# Shaping a nanobody against FliS

The nanobody covers a helical face of the flagellar export chaperone FliS from Gammaproteobacteria, where hydrophobic side chains lie alongside an asparagine, a tyrosine and several glutamates.

The target sequence is: MRRAIKMYNHMNAQTQLTDASPHKVIQLLMAGAIDRLIKVSAMMENGSGNYHDTLANAIDIILALNSALDMEKGGEISENLNALYDYMQLQLVQANIEKDHKKVDEVVELIKTIKDGWDQISDQV

The starting nanobody is: QLQLVESGGGLVQAGGSMRLSCAASRNIAAYVLGWHRQAPGKQRELVAKITVPKTKYADSVKGRFTISRDNTKNTVYLQMNSLKVEDTAVYYCAAKGLLSEVLYWGQGTQVTVSS

Predicted starting complex, target first:
Amino acid sequence: MRRAIKMYNHMNAQTQLTDASPHKVIQLLMAGAIDRLIKVSAMMENGSGNYHDTLANAIDIILALNSALDMEKGGEISENLNALYDYMQLQLVQANIEKDHKKVDEVVELIKTIKDGWDQISDQV
Amino acid sequence: QLQLVESGGGLVQAGGSMRLSCAASRNIAAYVLGWHRQAPGKQRELVAKITVPKTKYADSVKGRFTISRDNTKNTVYLQMNSLKVEDTAVYYCAAKGLLSEVLYWGQGTQVTVSS
């Protein structure tokens, strides 16, 4: 969690999260990755602009999400999310090699699916 | 909404093979996908499930059935070999998001194994 808070604060130098819950930090990281990857996909498709820094930042967000998993207490859910985050990183690397924006779009869809589930959990706990 | 459509069922002789397909309406990589079956008068039971890193099988089908997926086609498969009369059932494709309790079901496809 501390790495996730540090990553979020790095992304948003204008705003510091002093009271954000761990659940909120993860929501904001997912939103940040989605926003960045949508921009990367558009630039990759158009062949315009240098998307590499934006892509690197999105990959760093995914790494932070992966490092925030509690593998000891999370059980099968954490194992599946770990593997899915690894898959996303591999897809983004391959997307850049091939200049294939559709692989970036796939990762956006996957993060949105995870985020939909994440957004619903904390209201019940 | 995730929609699931099964195909490939039918009649097969004992000892034979059959492959079921389940087409999903969108990308399936963030889902636990599975096959369940329901024989007449029995409860629906898990046959196999697949996530990104893992597969799991019911003991009664281990070594005979193989679950797989093709994410580019949004399709999950069940290859069934060495079929037995007791494998006769309606087979349902099922999906659940990794963080969700909501199960999505297909309409089912009949598999009949004759002696």
């Amino acid at each position: 969690m501390r790495r996730a808070i540090k990553m979020y604060n790095h992304m948003n130098a204008q705003t510091q999260l002093t009271d954000a819950s761990p659940h909120k930090v993860i929501q904001l990281l997912m939103a940040g990755a989605i926003d960045r990857l949508i921009k990367v996909s558009a630039m990759m498709e158009n062949g315009s602009g240098n998307y590499h820094d934006t892509l690197a930042n999105a990959i760093d967000i995914i790494l932070a999400l992966n490092s925030a998993l509690d593998m000891e207490k999370g059980g099968e859910i954490s194992e599946n999310l770990n593997a899915l985050y690894d898959y996303m990183q591999l897809q983004l690397v391959q997307a850049n090699i091939e200049k294939d924006h559709k692989k970036v779009d796939e990762v956006v869809e996957l993060i949105k699916t995870i985020k939909d589930g994440w957004d619903q959990i904390s209201d019940q706990v | 909404q995730l929609q699931l459509v099964e195909s490939g069922g039918g009649l097969v002789q004992a000892g034979g093979s059959m492959r079921l397909s389940c087409a999903a309406s969108r990308n399936i990589a963030a889902y636990v996908l599975g096959w369940h079956r329901q024989a007449p008068g029995k409860q629906r039971e898990l046959v196999a499930k697949i996530t990104v890193p893992k597969t799991k099988y019911a003991d009664s089908v281990k070594g005979r059935f193989t679950i797989s997926r093709d994410n580019t086609k949004n399709t999950v498969y069940l290859q069934m070999n060495s079929l037995k009369v007791e494998d006769t059932a309606v087979y349902y494709c099922a999906a659940k998001g990794l963080l969700s309790e909501v199960l999505y079901w297909g309409q089912g496809t009949q598999v009949t194994v004759s002696s």

All structures and outcomes here are computed predictions, not laboratory measurements. Each mutant is compared with the baseline, the best design so far. Changes are always in the binder, whose binding loops are CDR1 to CDR3, and numbering is sequential along each chain.

## Lysine in place of Arg26, histidine in place of Thr51

Arg26 in CDR1 grazes target Glu109, and Thr51 in CDR2 hydrogen-bonds to target Asn80. Does this mutant bind better?

No, predicted binding is about the same, so the baseline stays. His51 keeps the hydrogen bond and Lys26 gives up only a marginal contact, which may explain the tie.

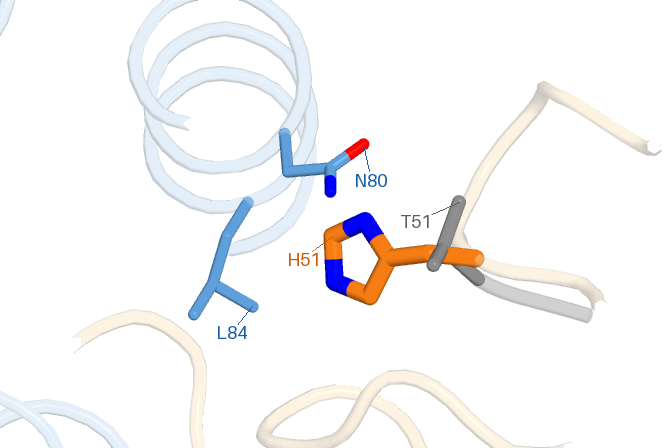
Histidine in place of Thr51 near target Asn80 and Leu84, with the old side chain gray, the new one orange and target residues blue. In every panel, a dashed line is a polar contact in that particular model; a bond that most other predictions lack is treated as absent in the text.

## Isoleucine in place of Lys54, methionine in place of Leu98

Lys54 in CDR2 forms a salt bridge with target Glu79, while Leu98 in CDR3 rests against target Asn80 and Leu81. How would affinity compare after both changes?

It is predicted to be lower, and no reliable binding arrangement emerges. Isoleucine cannot form the salt bridge, but either change could be responsible.

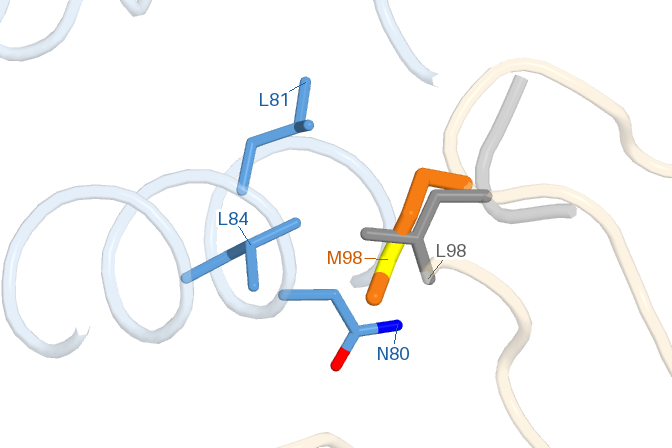
Methionine in place of Leu98, beside target Asn80, Leu81 and Leu84.

## Lysine in place of Asn27, glutamine in place of Thr51

Asn27 in CDR1 hydrogen-bonds to target Glu106, as Thr51 does to target Asn80. Would skipping this mutant mean missing a better binder?

No, predicted binding declines. The nanobody's placement is too uncertain for contacts to explain why.

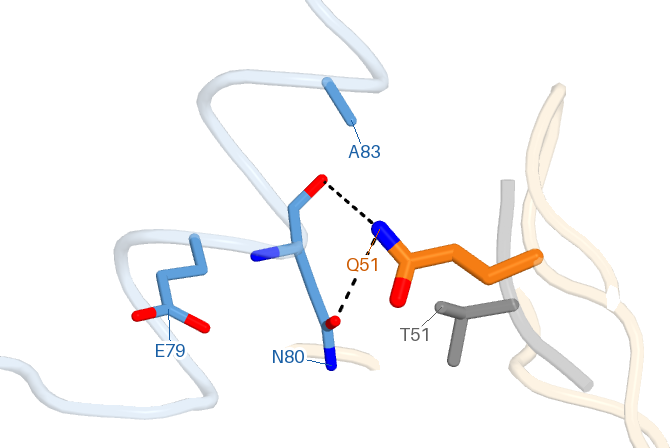
Glutamine in place of Thr51, near target Glu79, Asn80 and Ala83.

## Threonine in place of Pro53, valine in place of Leu98

Pro53 in CDR2 touches target Ala83, and Leu98 meets target Asn80 and Leu81. Do these changes affect binding?

They seem to: predicted binding improves greatly, and both enter the baseline. Val98 sits against target Asn80 and Leu84, Thr53 makes only light contact, and the backbone of binder Val52 gains a hydrogen bond to Asn80. A shorter side chain or a freer backbone may let the loops settle better.

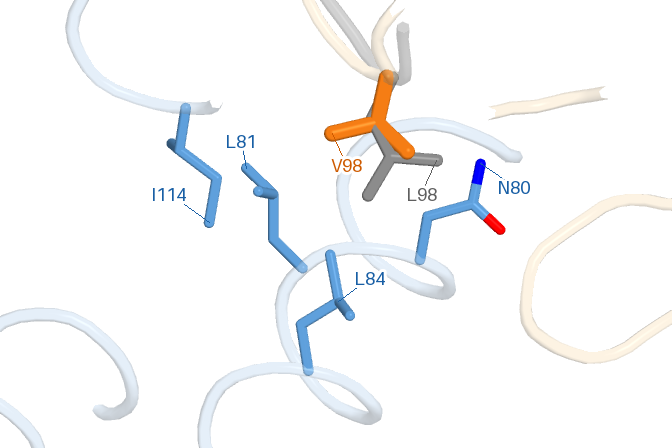
Valine in place of Leu98, among target Asn80, Leu81, Leu84 and Ile114.

## Tyrosine in place of Val52, histidine in place of Val98

Both valines lie against target Asn80 and Leu84. What, is the predicted effect on binding?

Decline, and a large one. The complex cannot be modelled with confidence; perhaps the rings fit poorly where compact valines sit.

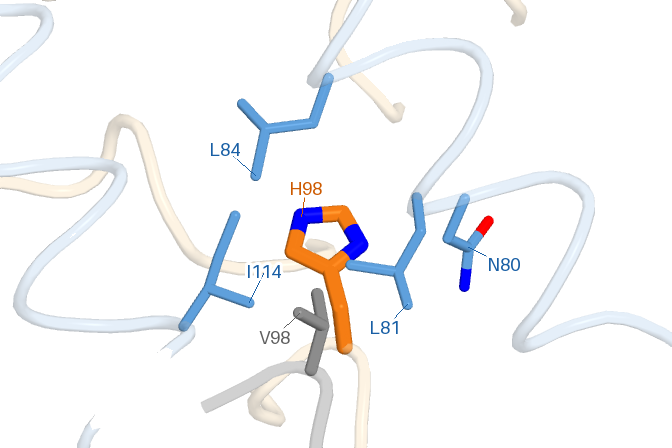
Histidine in place of Val98, among target Asn80, Leu81, Leu84 and Ile114.

## Histidine in place of Thr51

Thr51 now touches target Glu76 and hydrogen-bonds to target Asn80. If built, would this mutant beat the baseline?

Probably not; it is predicted to fall far short, with no dependable placement. Histidine is tolerated alongside Lys26 in the starting design, so the room available here may depend on neighbouring residues.

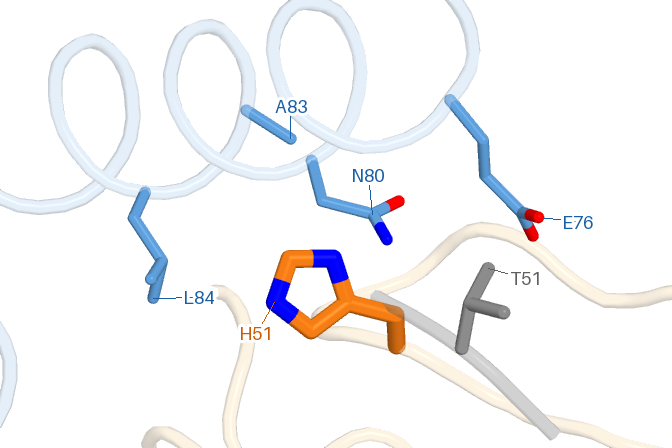
Histidine in place of Thr51, near target Glu76, Asn80, Ala83 and Leu84.

## Threonine in place of Val98, isoleucine in place of Leu99

Val98 contacts target Asn80 and Leu84, while its neighbour Leu99 nestles among target Leu81, Ile114, Gly117 and Trp118. Is binding better with this pair?

No, it is predicted to be far worse, and the binding geometry is unresolved. Both changes roughly preserve size, suggesting that this largely nonpolar patch is sensitive to an added hydroxyl, altered branching or both.

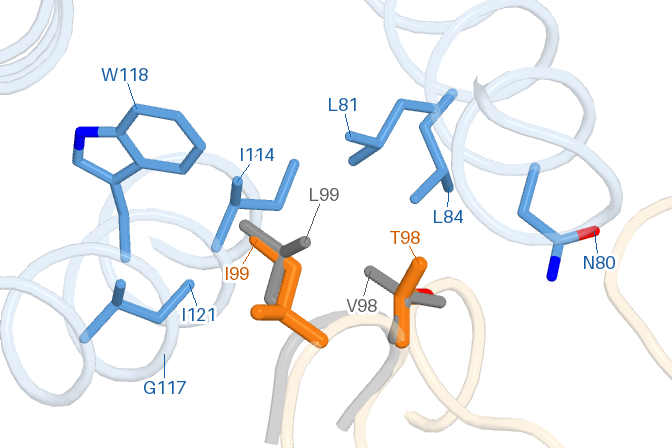
Threonine in place of Val98 and isoleucine in place of Leu99, near target Asn80, Leu81, Leu84 and Trp118.

## Phenylalanine in place of Ser100

Ser100 in CDR3 only brushes target Gln120. With just this change, how would affinity compare?

Expected affinity is much lower. No trustworthy complex shows why, though a bulky ring could disturb the loop that carries Leu99.

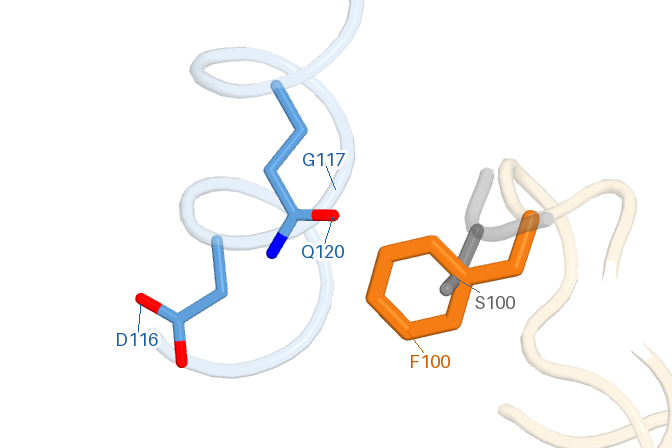
Phenylalanine in place of Ser100, near target Asp116, Gly117 and Gln120.

## Histidine in place of Lys49, tyrosine in place of Val98

Lys49 in CDR2 forms a salt bridge with target Glu76, and Val98 touches target Asn80 and Leu84. Would dropping this mutant sacrifice a better binder?

No, modelled binding weakens. Tyr98 reaches target Asn80, Leu81 and Leu84, but the salt bridge disappears, as does the backbone hydrogen bond from binder Val52. Histidine is shorter than lysine and mostly neutral, and tyrosine may displace CDR2; either could contribute.

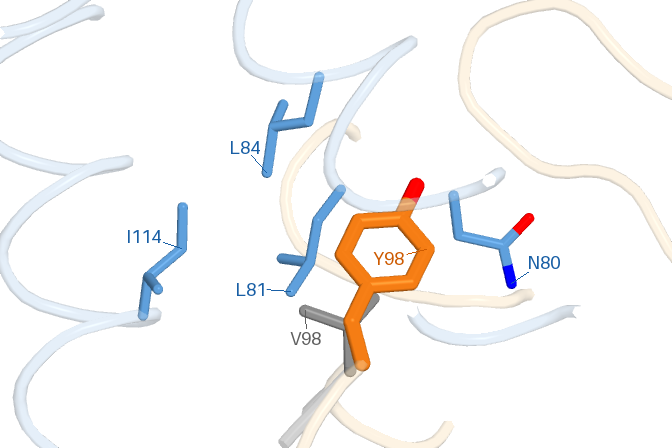
Tyrosine in place of Val98, among target Asn80, Leu81, Leu84 and Ile114.

## Arginine in place of Lys54

Lys54 pairs with target Glu79. Does exchanging one positive side chain for another matter?

It seems to: predicted binding weakens. Arg54 keeps the salt bridge, binder Asn27 gains a backbone hydrogen bond to target Glu109, and binder Thr51 loses its packing against target Glu76. These shifts do not clearly explain the decline.

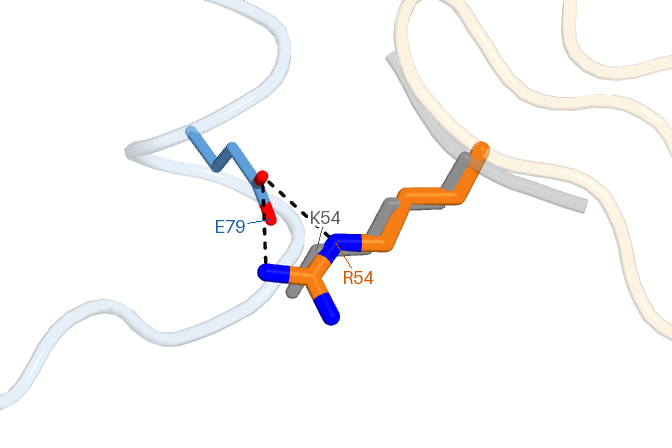
Arginine in place of Lys54, beside target Glu79.

## Arginine in place of Ala29, proline in place of Val52

Ala29 in CDR1 touches target Leu110. Val52 meets target Leu84 and Asn80, bonding to the latter through its backbone. Which word sums up the predicted effect?

Improvement, and both changes join the baseline. Arg29 lies along target Leu110 and Tyr87, hydrogen-bonds to that tyrosine and forms a salt bridge with target Glu106. Pro52 still touches Asn80 but loses the backbone bond. Arginine's long stem and charged tip plausibly suit this mixed surface, though proline may also help by stiffening CDR2.

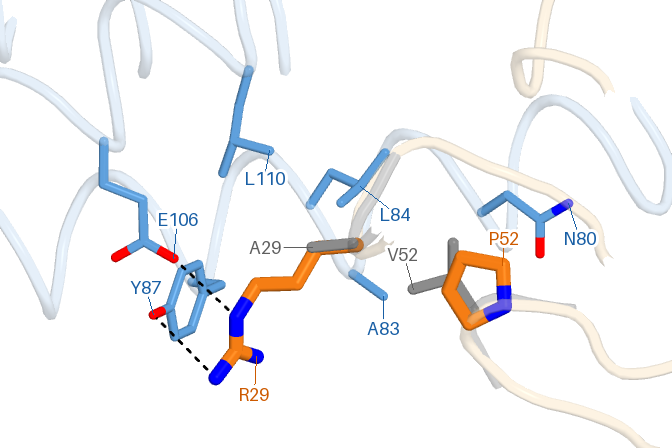
Arginine in place of Ala29 and proline in place of Val52, near target Asn80, Tyr87, Glu106 and Leu110.

## Glutamine in place of Pro52, aspartate in place of Ser100

Pro52 rests on target Asn80, and Ser100 skims target Gln120. Would this mutant outperform the baseline?

Probably not; computed binding is far weaker. Gln52 contacts target Tyr87 instead, and Asp100 finds no lasting partner. Lost loop rigidity or added negative charge near an acidic surface could be the cause.

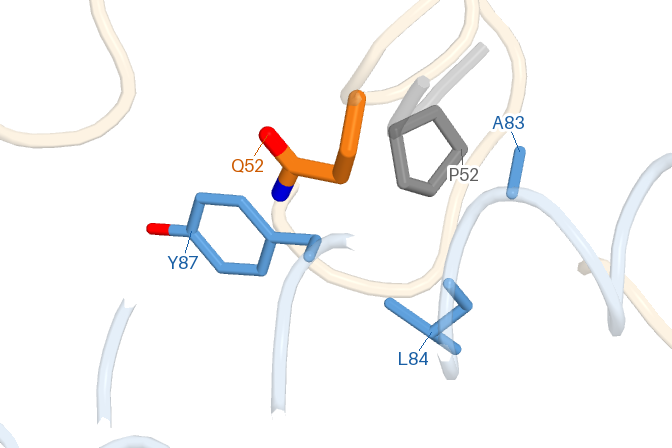
Glutamine in place of Pro52 near target Ala83, Leu84 and Tyr87, with the old binder laid onto the new pose.

## Tyrosine in place of Asn27, histidine in place of Leu99

Asn27 hydrogen-bonds to target Glu106 and Glu109, while Leu99 occupies the patch around target Ile114 and Trp118. Does the nanobody bind better with these changes?

No, far worse in the prediction. Tyr27 keeps the bond to Glu106 but loses the backbone bond to Glu109, and His99 trades target Ile114 for Ile77. Contacts persist, but burying polar histidine in a hydrophobic patch may be costly.

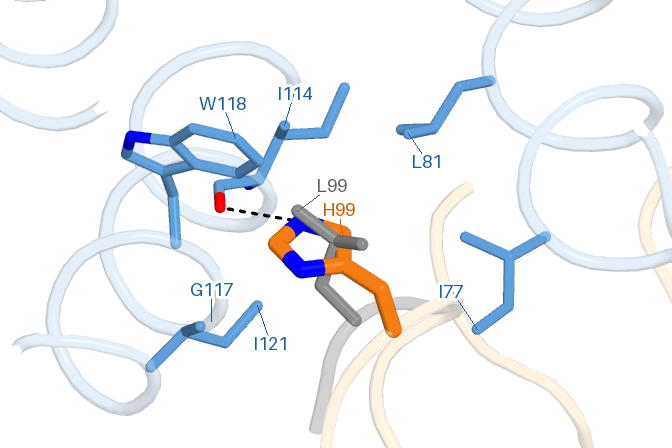
Histidine in place of Leu99, near target Ile77, Leu81, Ile114 and Trp118.

## Leucine in place of Thr51

In this baseline, Thr51 only lightly touches target Glu76 and Asn80. How would affinity compare with leucine here?

Predicted affinity is much lower. Leu51 presses against both residues, possibly shielding their polar groups from water without offering a hydrogen bond.

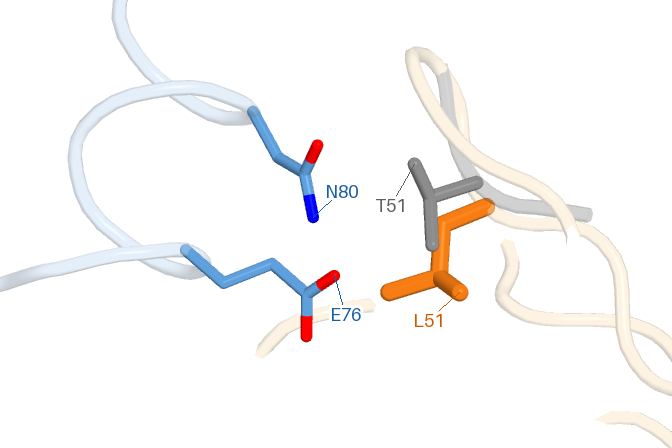
Leucine in place of Thr51, beside target Glu76 and Asn80.

## Valine in place of Arg26, threonine in place of Ser100

Arg26 now hydrogen-bonds to target Thr113, and Ser100 grazes target Gln120. Would leaving this mutant out mean overlooking a better binder?

No, binding is expected to decline. Thr100 still grazes Gln120, but Val26 has no stable contact, and binder Arg29 slips off target Leu110. Losing the reach of Arg26 is a plausible cause.

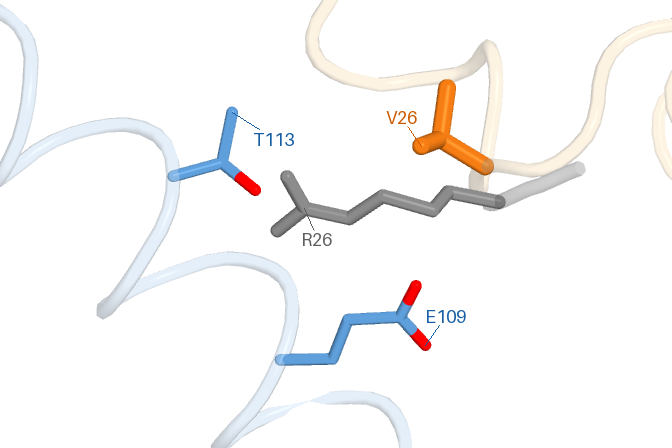
Valine in place of Arg26, near target Glu109 and Thr113.

## Valine in place of Leu33

Leu33 in CDR1 makes no consistent contact with FliS. Does changing it affect binding?

It appears to: predicted binding improves, and Val33 enters the baseline. It too stays off the target, yet binder Arg26 gains a salt bridge with target Glu109, and binder Pro52 reaches target Leu84. The effect is probably indirect, through how the loops sit.

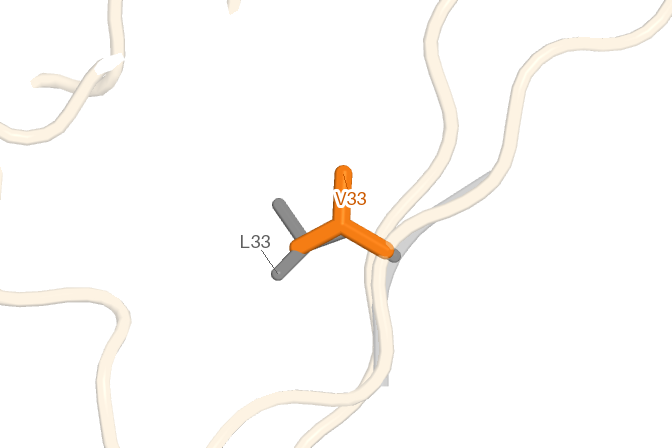
Valine in place of Leu33, with no target residue close enough to draw.

## Alanine in place of Val32, glutamate in place of Leu99

Val32 in CDR1 brushes target Asn80, and Leu99 contacts target Leu81, Ile114, Gly117 and Trp118. What happens to predicted binding?

Decline, by a wide margin, with no convincing docked structure. A charge in the hydrophobic patch is a likely cause, although Ala32 may contribute.

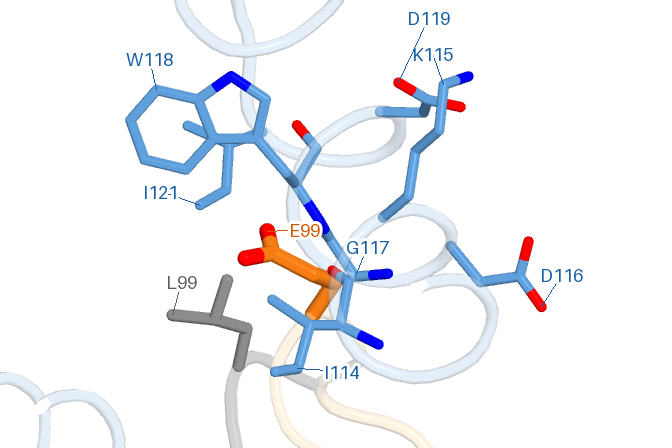
Glutamate in place of Leu99 near target Ile114, Gly117 and Trp118, with the mutant laid onto the earlier design's pose.

## Valine in place of Ala30

Ala30 in CDR1 sits against target Leu84 and Thr113. Would this mutant beat the baseline?

Probably not; it is predicted to fall short. Val30 also reaches target Leu110 and Ile114, but binder Arg26 loses its salt bridge with target Glu109. The extra bulk may nudge CDR1 out of position.

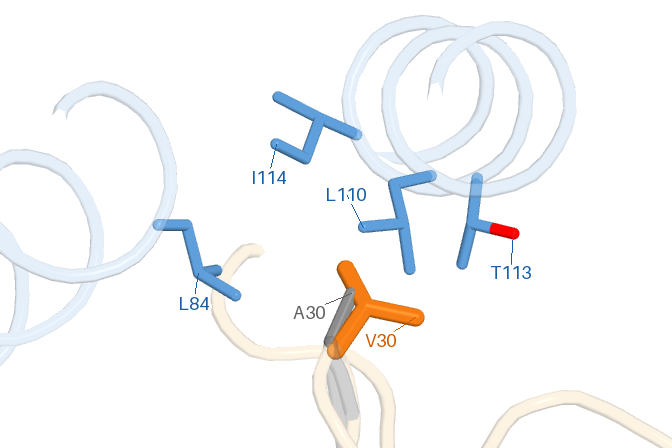
Valine in place of Ala30, among target Leu84, Leu110, Thr113 and Ile114.

## What FliS wants from a binder

The best design overall carries Arg29, Val33, Pro52, Thr53 and Val98. Its interface is modelled with confidence, and it is predicted to bind far better than the start.

Its sequence is: QLQLVESGGGLVQAGGSMRLSCAASRNIRAYVVGWHRQAPGKQRELVAKITPTKTKYADSVKGRFTISRDNTKNTVYLQMNSLKVEDTAVYYCAAKGVLSEVLYWGQGTQVTVSS

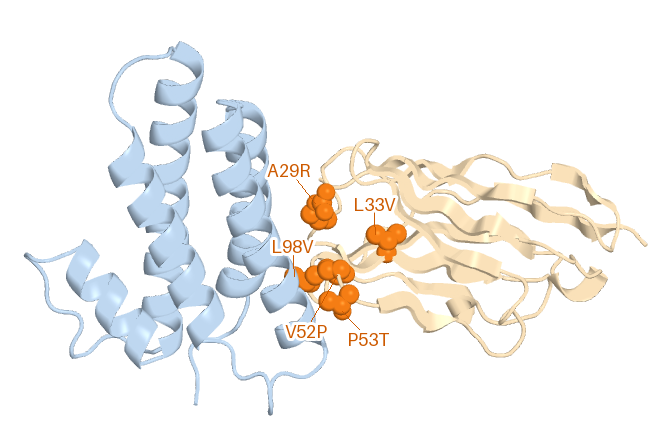
The whole final complex, with FliS pale blue, the nanobody pale orange and side chains that differ from the start as orange spheres.

The predictions favor closely fitting nonpolar side chains at the centre: binder Leu99 against target Leu81, Ile114, Gly117 and Trp118, with compact binder Val98, Pro52 and Ala30 around target Leu84. Small polar side chains suit target Asn80, which hydrogen-bonds to binder Thr51 and Thr53 in this design. Away from the contact surface, binder Val33 is preferred to leucine.

Around that centre, they favor positive charges. Binder Arg26, Arg29, Lys49 and Lys54 pair with target Glu109, Glu106, Glu76 and Glu79, respectively, while binder Asn27 adds hydrogen bonds.

The predictions argue against extra bulk at binder positions 30, 51 and 100, and against arginine at 54. They also disfavor polar or aromatic residues at 98 and replacements for Leu99, although that evidence comes from paired changes. Touching more of FliS does not by itself improve predicted binding, so shape and chemistry appear to matter more.